# Side-chain changes in a nanobody against a Pseudomonadota integrase

The target is an integrase from Pseudomonadota, possibly a single domain of it: MIRFGPHIRLTRRETERFKLITDLEPVGIRTLADLDAYIAQCKAHYWGVSRDTQFLHWLIDREYQKCRSAA

The starting nanobody, numbered sequentially rather than by an antibody scheme: QVQLVESGGGLVQAGGSLRLSCAASGFTDDDWVMNWFRRAPGKEREFVAAIDISYGSTFYTDSVQGRFTISRDHAKNTVSLQMNSLRPEDTAVYYCAALVFDDGRRTWYWGQGTRVTVSA

Modelled complex:
Amino acid sequence: MIRFGPHIRLTRRETERFKLITDLEPVGIRTLADLDAYIAQCKAHYWGVSRDTQFLHWLIDREYQKCRSAA
Amino acid sequence: QVQLVESGGGLVQAGGSLRLSCAASGFTDDDWVMNWFRRAPGKEREFVAAIDISYGSTFYTDSVQGRFTISRDHAKNTVSLQMNSLRPEDTAVYYCAALVFDDGRRTWYWGQGTRVTVSA
Repeated sequence: MIRFGPHIRLTRRETERFKLITDLEPVGIRTLADLDAYIAQCKAHYWGVSRDTQFLHWLIDREYQKCRSAA
Repeated sequence: QVQLVESGGGLVQAGGSLRLSCAASGFTDDDWVMNWFRRAPGKEREFVAAIDISYGSTFYTDSVQGRFTISRDHAKNTVSLQMNSLRPEDTAVYYCAALVFDDGRRTWYWGQGTRVTVSA
């Protein structure tokens, strides 16, 4: 992700990967708080304890960490 | 092209150990997830373990947690599954599989499988 002061922008690749993983497009992501809210929204949408759900949460967290590392 | 080749399967007594390996080639970067799946006789293929190639984080199905360890070897481009405390219900064909998110797609690449038999 791209950082400038307190603001961020997801790259096109990052946006596409989140959408591909979650089927929920990250829209209006301008701060880390917006990104954190989007992650929480995805996990709330796909709630549960099944292994499929937990693997999806693991993939989401993996993508989030990659965004944070790229900044 | 992506190629995945499993090895290390065999016959082992219950309580024993085996180490499976997956040789991976044809990837252009480290931005993918390696998995192990297994298919027991008469059953559907099920997830066993995953590792992020870049960051090394891991994820396991409940029935193998604490007994199996997935790991990577950057120098040899291999991913391994160390299987300890094996049980007869672990008997299956084990497949390595790569999950790649690229070009607007979620793509799975599969190996041919290696057979593990755990005798009582």

All structures and binding effects described here are computed predictions, not experimental measurements.

## Trial 1: p.Ser57Tyr

The change p.Ser57Tyr, in CDR2, decreases predicted affinity relative to the starting design, which remains the baseline. Ser57 only grazes target Trp58, and with tyrosine the nanobody cannot be placed reliably on the target. A position that makes little contact may still lack room for a ring.

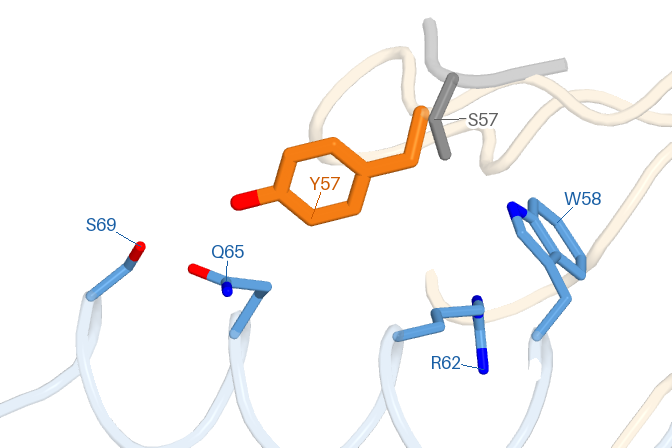
Close-up of p.Ser57Tyr, with the old side chain gray, the new one orange, and target Trp58, Arg62, Gln65 and Ser69 blue. Dashes in these pictures mark polar contacts in a single prediction; the text goes by what most predictions agree on, which may be fewer bonds.

## Trial 2: p.Ser57Ile

At the same position, p.Ser57Ile has a strongly negative predicted effect. Serine's light touch on target Trp58 again gives way to an uncertain complex. Isoleucine is smaller than tyrosine yet fares worse, so branching near the backbone or the loss of a hydroxyl may matter alongside size.

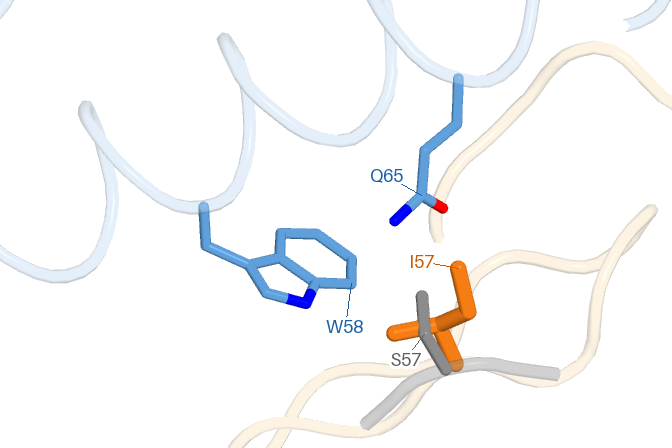
The change p.Ser57Ile beside target Trp58 and Gln65.

## Trial 3: p.Asp31Glu

With p.Asp31Glu in CDR1, the nanobody is a poorer predicted binder. Asp31 forms salt bridges with target Arg17, Arg62 and Lys66, whereas the glutamate variant has no dependable binding geometry. The charge is the same, so the extra methylene probably carries the carboxylate out of register with this basic cluster.

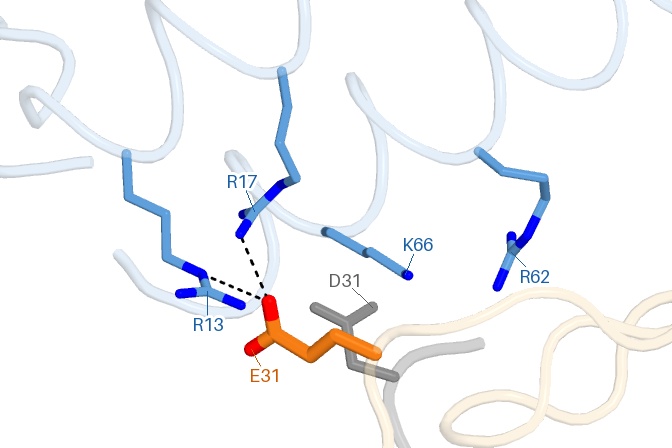
The change p.Asp31Glu among target Arg13, Arg17, Arg62 and Lys66.

## Trial 4: p.Phe101Lys

In CDR3, p.Phe101Lys sharply decreases predicted affinity. Phe101 rests against target Ile21, and the lysine variant is too uncertain to assign contacts. A charged amine is presumably a poor partner for that hydrocarbon surface, especially on a target face already rich in positive charge.

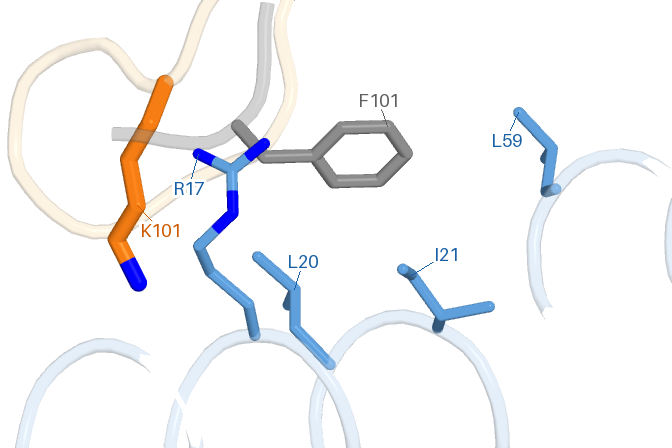
The p.Phe101Lys variant laid onto the baseline's pose, with target Arg17, Leu20, Ile21 and Leu59.

## Trial 5: p.Asp52Trp

The CDR2 change p.Asp52Trp gives a far poorer predicted binder. Asp52 lies against target Trp58 and Arg62 and forms a salt bridge with the arginine. No convincing complex emerges with tryptophan, which removes the charge and adds considerable bulk; either could be responsible.

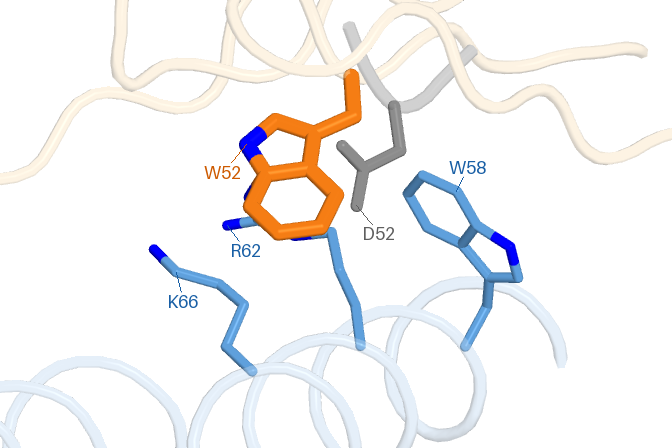
The change p.Asp52Trp with target Trp58, Arg62 and Lys66.

## Trial 6: p.Ser54Glu and p.Phe101Ile

Together, p.Ser54Glu in CDR2 and p.Phe101Ile in CDR3 increase predicted affinity, and both enter the baseline. Ser54 has no consistent partner, while Glu54 forms a salt bridge with target Lys66. Ile101 keeps phenylalanine's contact with target Ile21, adds contacts with target Arg17 and Leu20, and makes a backbone hydrogen bond to that arginine.

Both changes make chemical sense, with an acid meeting a lysine and a compact aliphatic group settling against a helix. Because they arrive together, the credit cannot be divided.

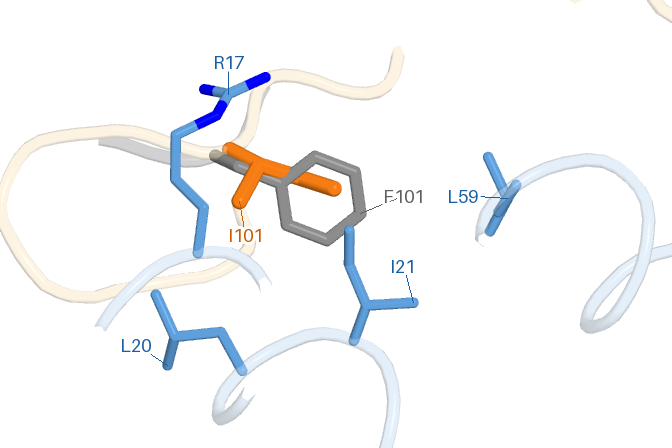
The change p.Phe101Ile with target Arg17, Leu20, Ile21 and Leu59.

## Trial 7: p.Asp52Tyr

On the new baseline, the predicted effect of p.Asp52Tyr is strongly negative. The aspartate touches target Trp58 and pairs with target Arg62; the tyrosine variant has no trustworthy placement. As with tryptophan, a neutral ring seems unable to stand in for a short acid.

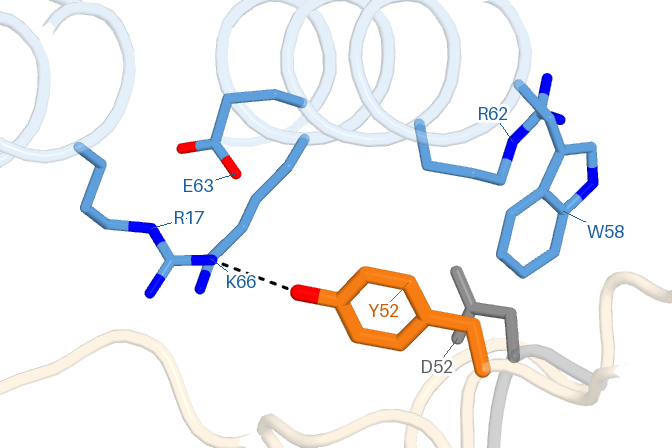
The change p.Asp52Tyr amid target Arg17, Trp58, Arg62, Glu63 and Lys66.

## Trial 8: p.Asp31Glu

When p.Asp31Glu is repeated in this background, predicted affinity decreases steeply. Asp31 now bridges to target Arg13 as well as Arg17, Arg62 and Lys66, and glutamate again leaves the complex unresolved. The larger penalty may reflect a more extensive network that depends on the acid's exact reach.

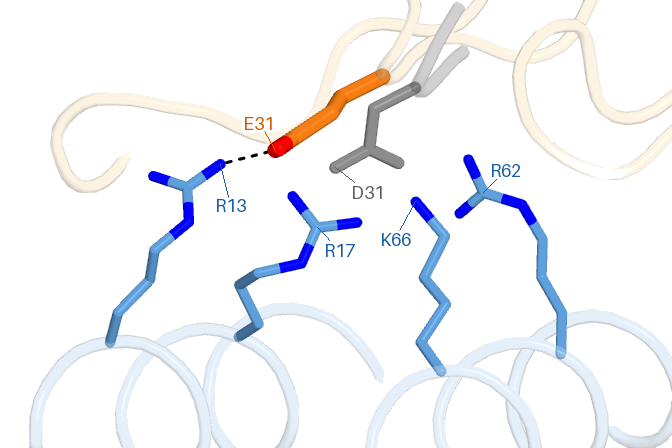
The change p.Asp31Glu with target Arg13, Arg17, Arg62 and Lys66.

## Trial 9: p.Ala50Phe

Introducing p.Ala50Phe in CDR2 makes a much poorer predicted binder. The alanine methyl sits directly against target Trp58, and the phenylalanine variant cannot be positioned with confidence. The target's indole probably already occupies the space a phenyl ring would need.

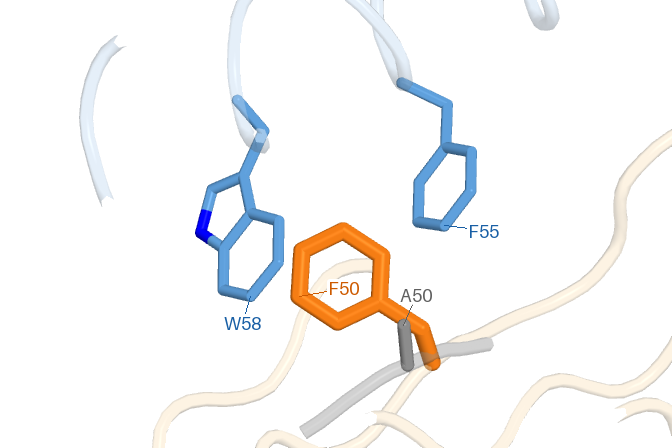
The change p.Ala50Phe next to target Phe55 and Trp58.

## Trial 10: p.Asp31Gln and p.Val33Leu

The CDR1 pair p.Asp31Gln and p.Val33Leu has a large negative predicted effect. In the baseline, Asp31 engages the target's basic cluster and Val33 nestles against target Trp58 and Arg62; neither replacement has reliable contacts. Glutamine cannot form salt bridges and leucine may crowd its neighbours, but this trial does not separate those costs.

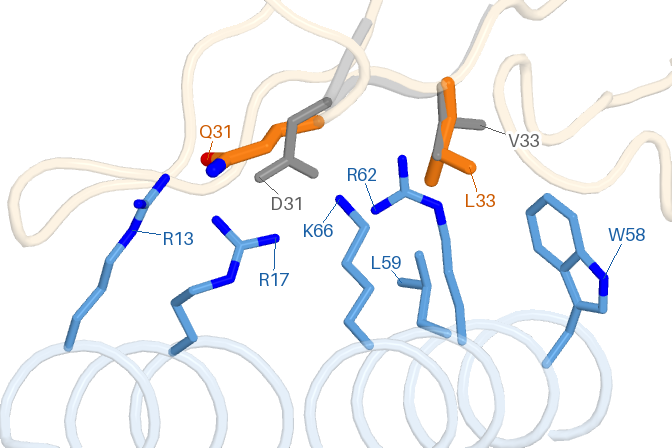
The changes p.Asp31Gln and p.Val33Leu with target Arg13, Arg17, Trp58, Leu59, Arg62 and Lys66.

## Trial 11: p.Tyr55Asn and p.Phe59Trp

Combining p.Tyr55Asn and p.Phe59Trp in CDR2 greatly decreases predicted affinity. Binder Tyr55 leans on target Lys66, and binder Phe59 covers target Gln54, Phe55 and Trp58. The variant's binding mode is uncertain. Asparagine offers less surface and tryptophan demands more room, so either or both could be at fault.

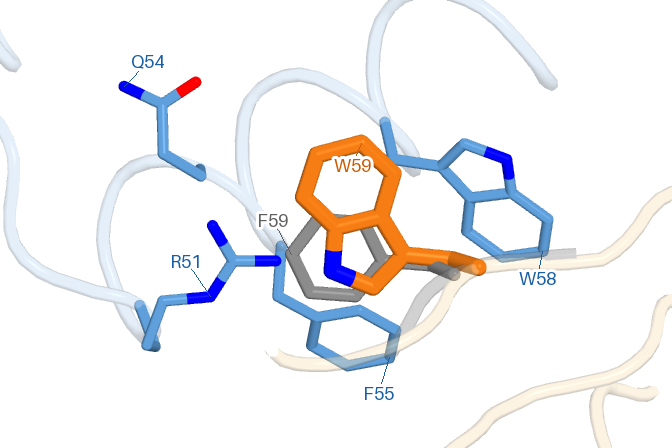
The change p.Phe59Trp with target Arg51, Gln54, Phe55 and Trp58.

## Trial 12: p.Ile101Leu

The CDR3 change p.Ile101Leu yields a poorer predicted binder. Leucine retains the backbone hydrogen bond to target Arg17 and the contacts with target Arg17 and Ile21, but no longer reaches target Leu20. Binder Arg106 gains a hydrogen bond to the backbone of target Ile21, which does not make up the difference. Since leucine and isoleucine are isomers, shape is the likely explanation.

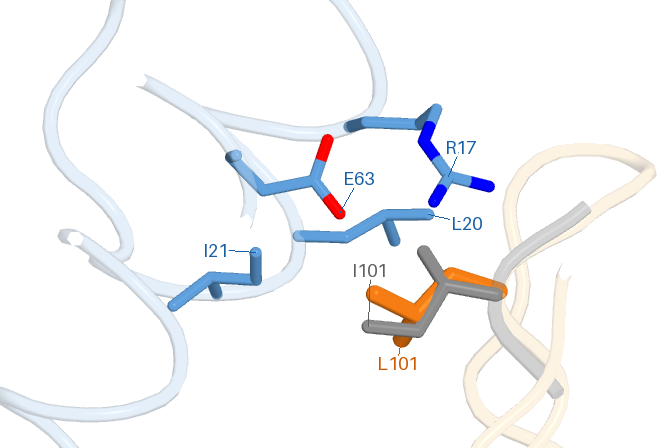
The change p.Ile101Leu with target Arg17, Leu20, Ile21 and Glu63.

## Trial 13: p.Trp108Tyr

The CDR3 change p.Trp108Tyr yields a better predicted binder and is carried forward. Trp108 has no persistent target contact, and Tyr108 merely brushes target Phe55. Elsewhere, binder Tyr55 gains contact with target Gln65, while binder Arg106 loses its hydrogen bond to the backbone of target Leu20. These contacts do not clearly explain the gain, though a smaller ring may let the loop settle more comfortably.

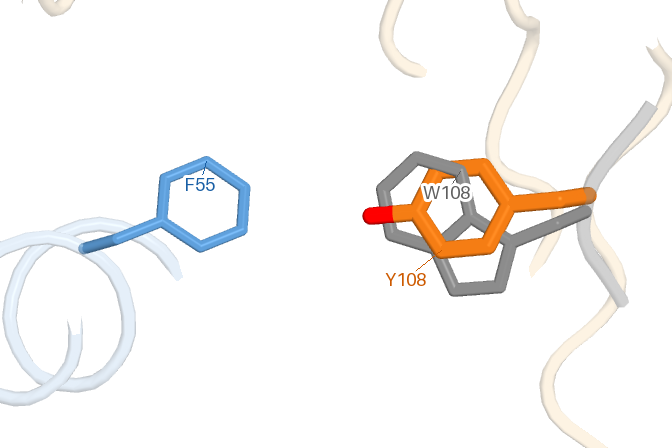
The change p.Trp108Tyr near target Phe55.

## Trial 14: p.Val33Phe

With p.Val33Phe in CDR1, predicted affinity decreases drastically. Valine fits against target Trp58 and Arg62, whereas phenylalanine gives no well-defined complex. The result resembles that at binder position 50 and suggests tight space around the target's tryptophan.

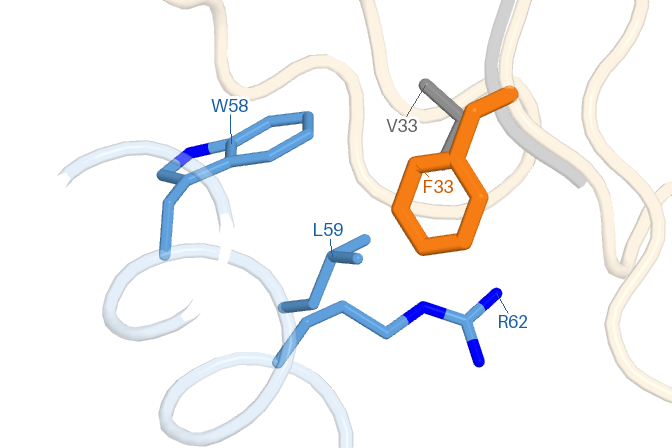
The change p.Val33Phe beside target Trp58, Leu59 and Arg62.

## Trial 15: p.Tyr55Asp

For p.Tyr55Asp in CDR2, the predicted effect is negative. The tyrosine lies along target Gln65 and Lys66, but aspartate finds no lasting partner. Binder Ala50 picks up target Phe55, and binder Arg106 hydrogen-bonds to the backbone of target Ile21, without offsetting the loss. Even near a lysine, the ring's reach and surface appear more useful than another negative charge.

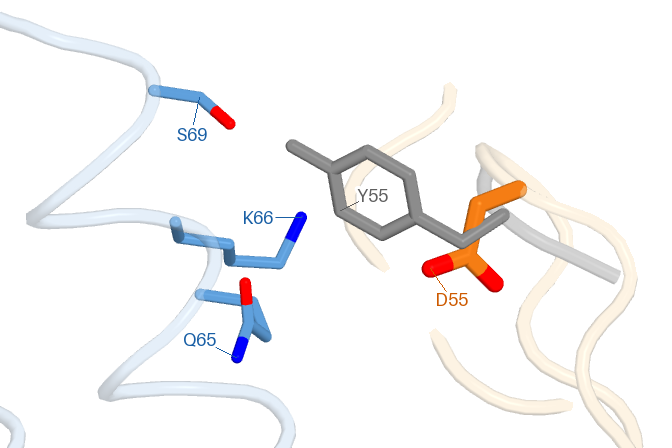
The change p.Tyr55Asp with target Gln65, Lys66 and Ser69.

## Trial 16: p.Arg106Ile

For p.Arg106Ile in CDR3, the predicted effect is positive, and the change joins the baseline. Both side chains rest on target Leu20, although binder Ile101 now loses its own contact with that leucine. The arginine's hydrogen bond is already absent before this change, so there may be little to give up. Isoleucine plausibly suits the nonpolar contact better, and it removes a positive charge facing a basic target surface.

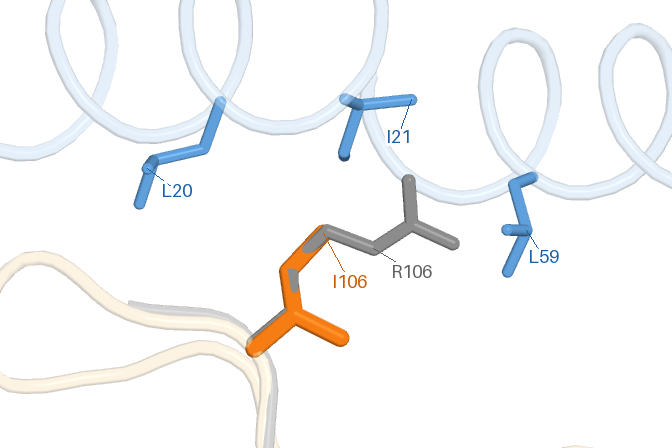
The change p.Arg106Ile with target Leu20, Ile21 and Leu59.

## Trial 17: p.Phe59His

In CDR2, p.Phe59His produces a far poorer predicted binder. Histidine touches the same target residues as phenylalanine: Gln54, Phe55 and Trp58. Binder Ala50 gains contact with target Phe55 and binder Asp62 hydrogen-bonds to target Gln54, while binder Phe47 and Tyr55 lose target Arg51 and Gln65, respectively.

That exchange hardly accounts for so large a drop. More likely, the smaller, polar imidazole is a poor match for the target's aromatic patch, even with the same neighbours.

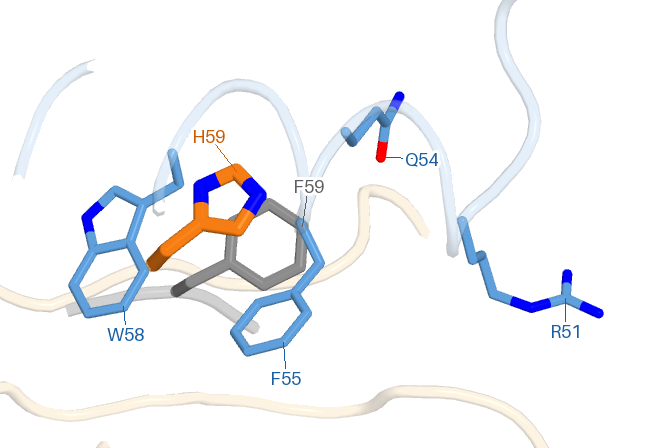
The change p.Phe59His with target Arg51, Gln54, Phe55 and Trp58.

## Trial 18: p.Ile101Tyr

With p.Ile101Tyr in CDR3, predicted affinity decreases, and the baseline stands. Tyrosine still meets target Arg17 and Ile21, but the backbone hydrogen bond to the arginine disappears. Binder Asp102 loses its salt bridge with target Arg13, and binder Asp31 comes close to the like-charged target Glu63. Although binder Leu99 gains contact with target Phe55, the larger ring seems to disturb the surrounding polar network.

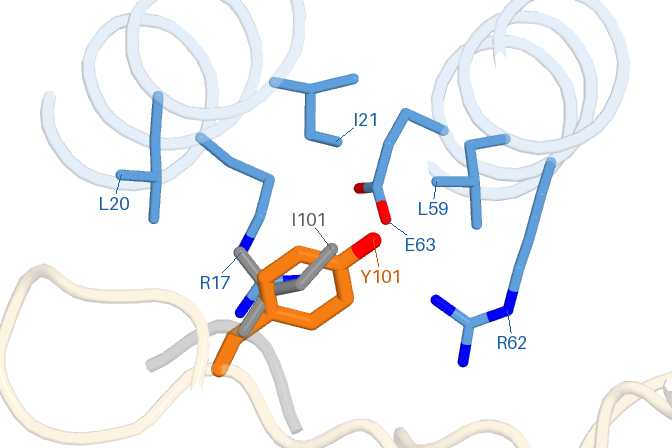
The change p.Ile101Tyr with target Arg17, Leu20, Ile21, Leu59, Arg62 and Glu63.

## The design with p.Ser54Glu, p.Phe101Ile, p.Arg106Ile and p.Trp108Tyr

The best design overall is the baseline reached in trial 16. It is a far better predicted binder than the start, and its interface is modelled with confidence.

Its sequence is: QVQLVESGGGLVQAGGSLRLSCAASGFTDDDWVMNWFRRAPGKEREFVAAIDIEYGSTFYTDSVQGRFTISRDHAKNTVSLQMNSLRPEDTAVYYCAALVIDDGRITYYWGQGTRVTVSA

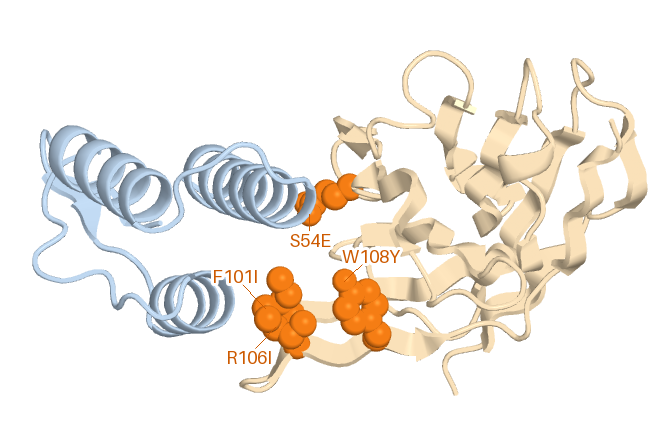
The whole final complex, with the target pale blue, the binder pale orange, and side chains that differ from the start as orange spheres.

## What this target wants from a binder

The predictions favor precisely placed acids against the target's basic residues. Binder Asp31 engages target Arg13, Arg17, Arg62 and Lys66, and even glutamate is a poorer fit. Binder Asp52 pairs with target Arg62 and is strongly preferred over tyrosine or tryptophan. Binder Glu54 and Asp102 add salt bridges to target Lys66 and Arg13, respectively, though neither is tested alone.

Around target Phe55 and Trp58, the favored arrangement combines small binder side chains, Val33, Ala50 and Ser57, with the nonpolar ring of Phe59. Binder Phe47, Leu99 and a backbone hydrogen bond from Thr58 support this region but are never varied. Further along, binder Tyr55 supplies a ring against target Gln65, Lys66 and Ser69.

In CDR3, the predictions favor isoleucine at 101 against target Arg17 and Ile21, isoleucine at 106 against target Leu20, and tyrosine over tryptophan at 108. On the binder, they argue against extra bulk at 33, 50 and 57, a longer acid at 31, aromatic rings at 52, aspartate at 55, histidine at 59, and a positive charge at 101.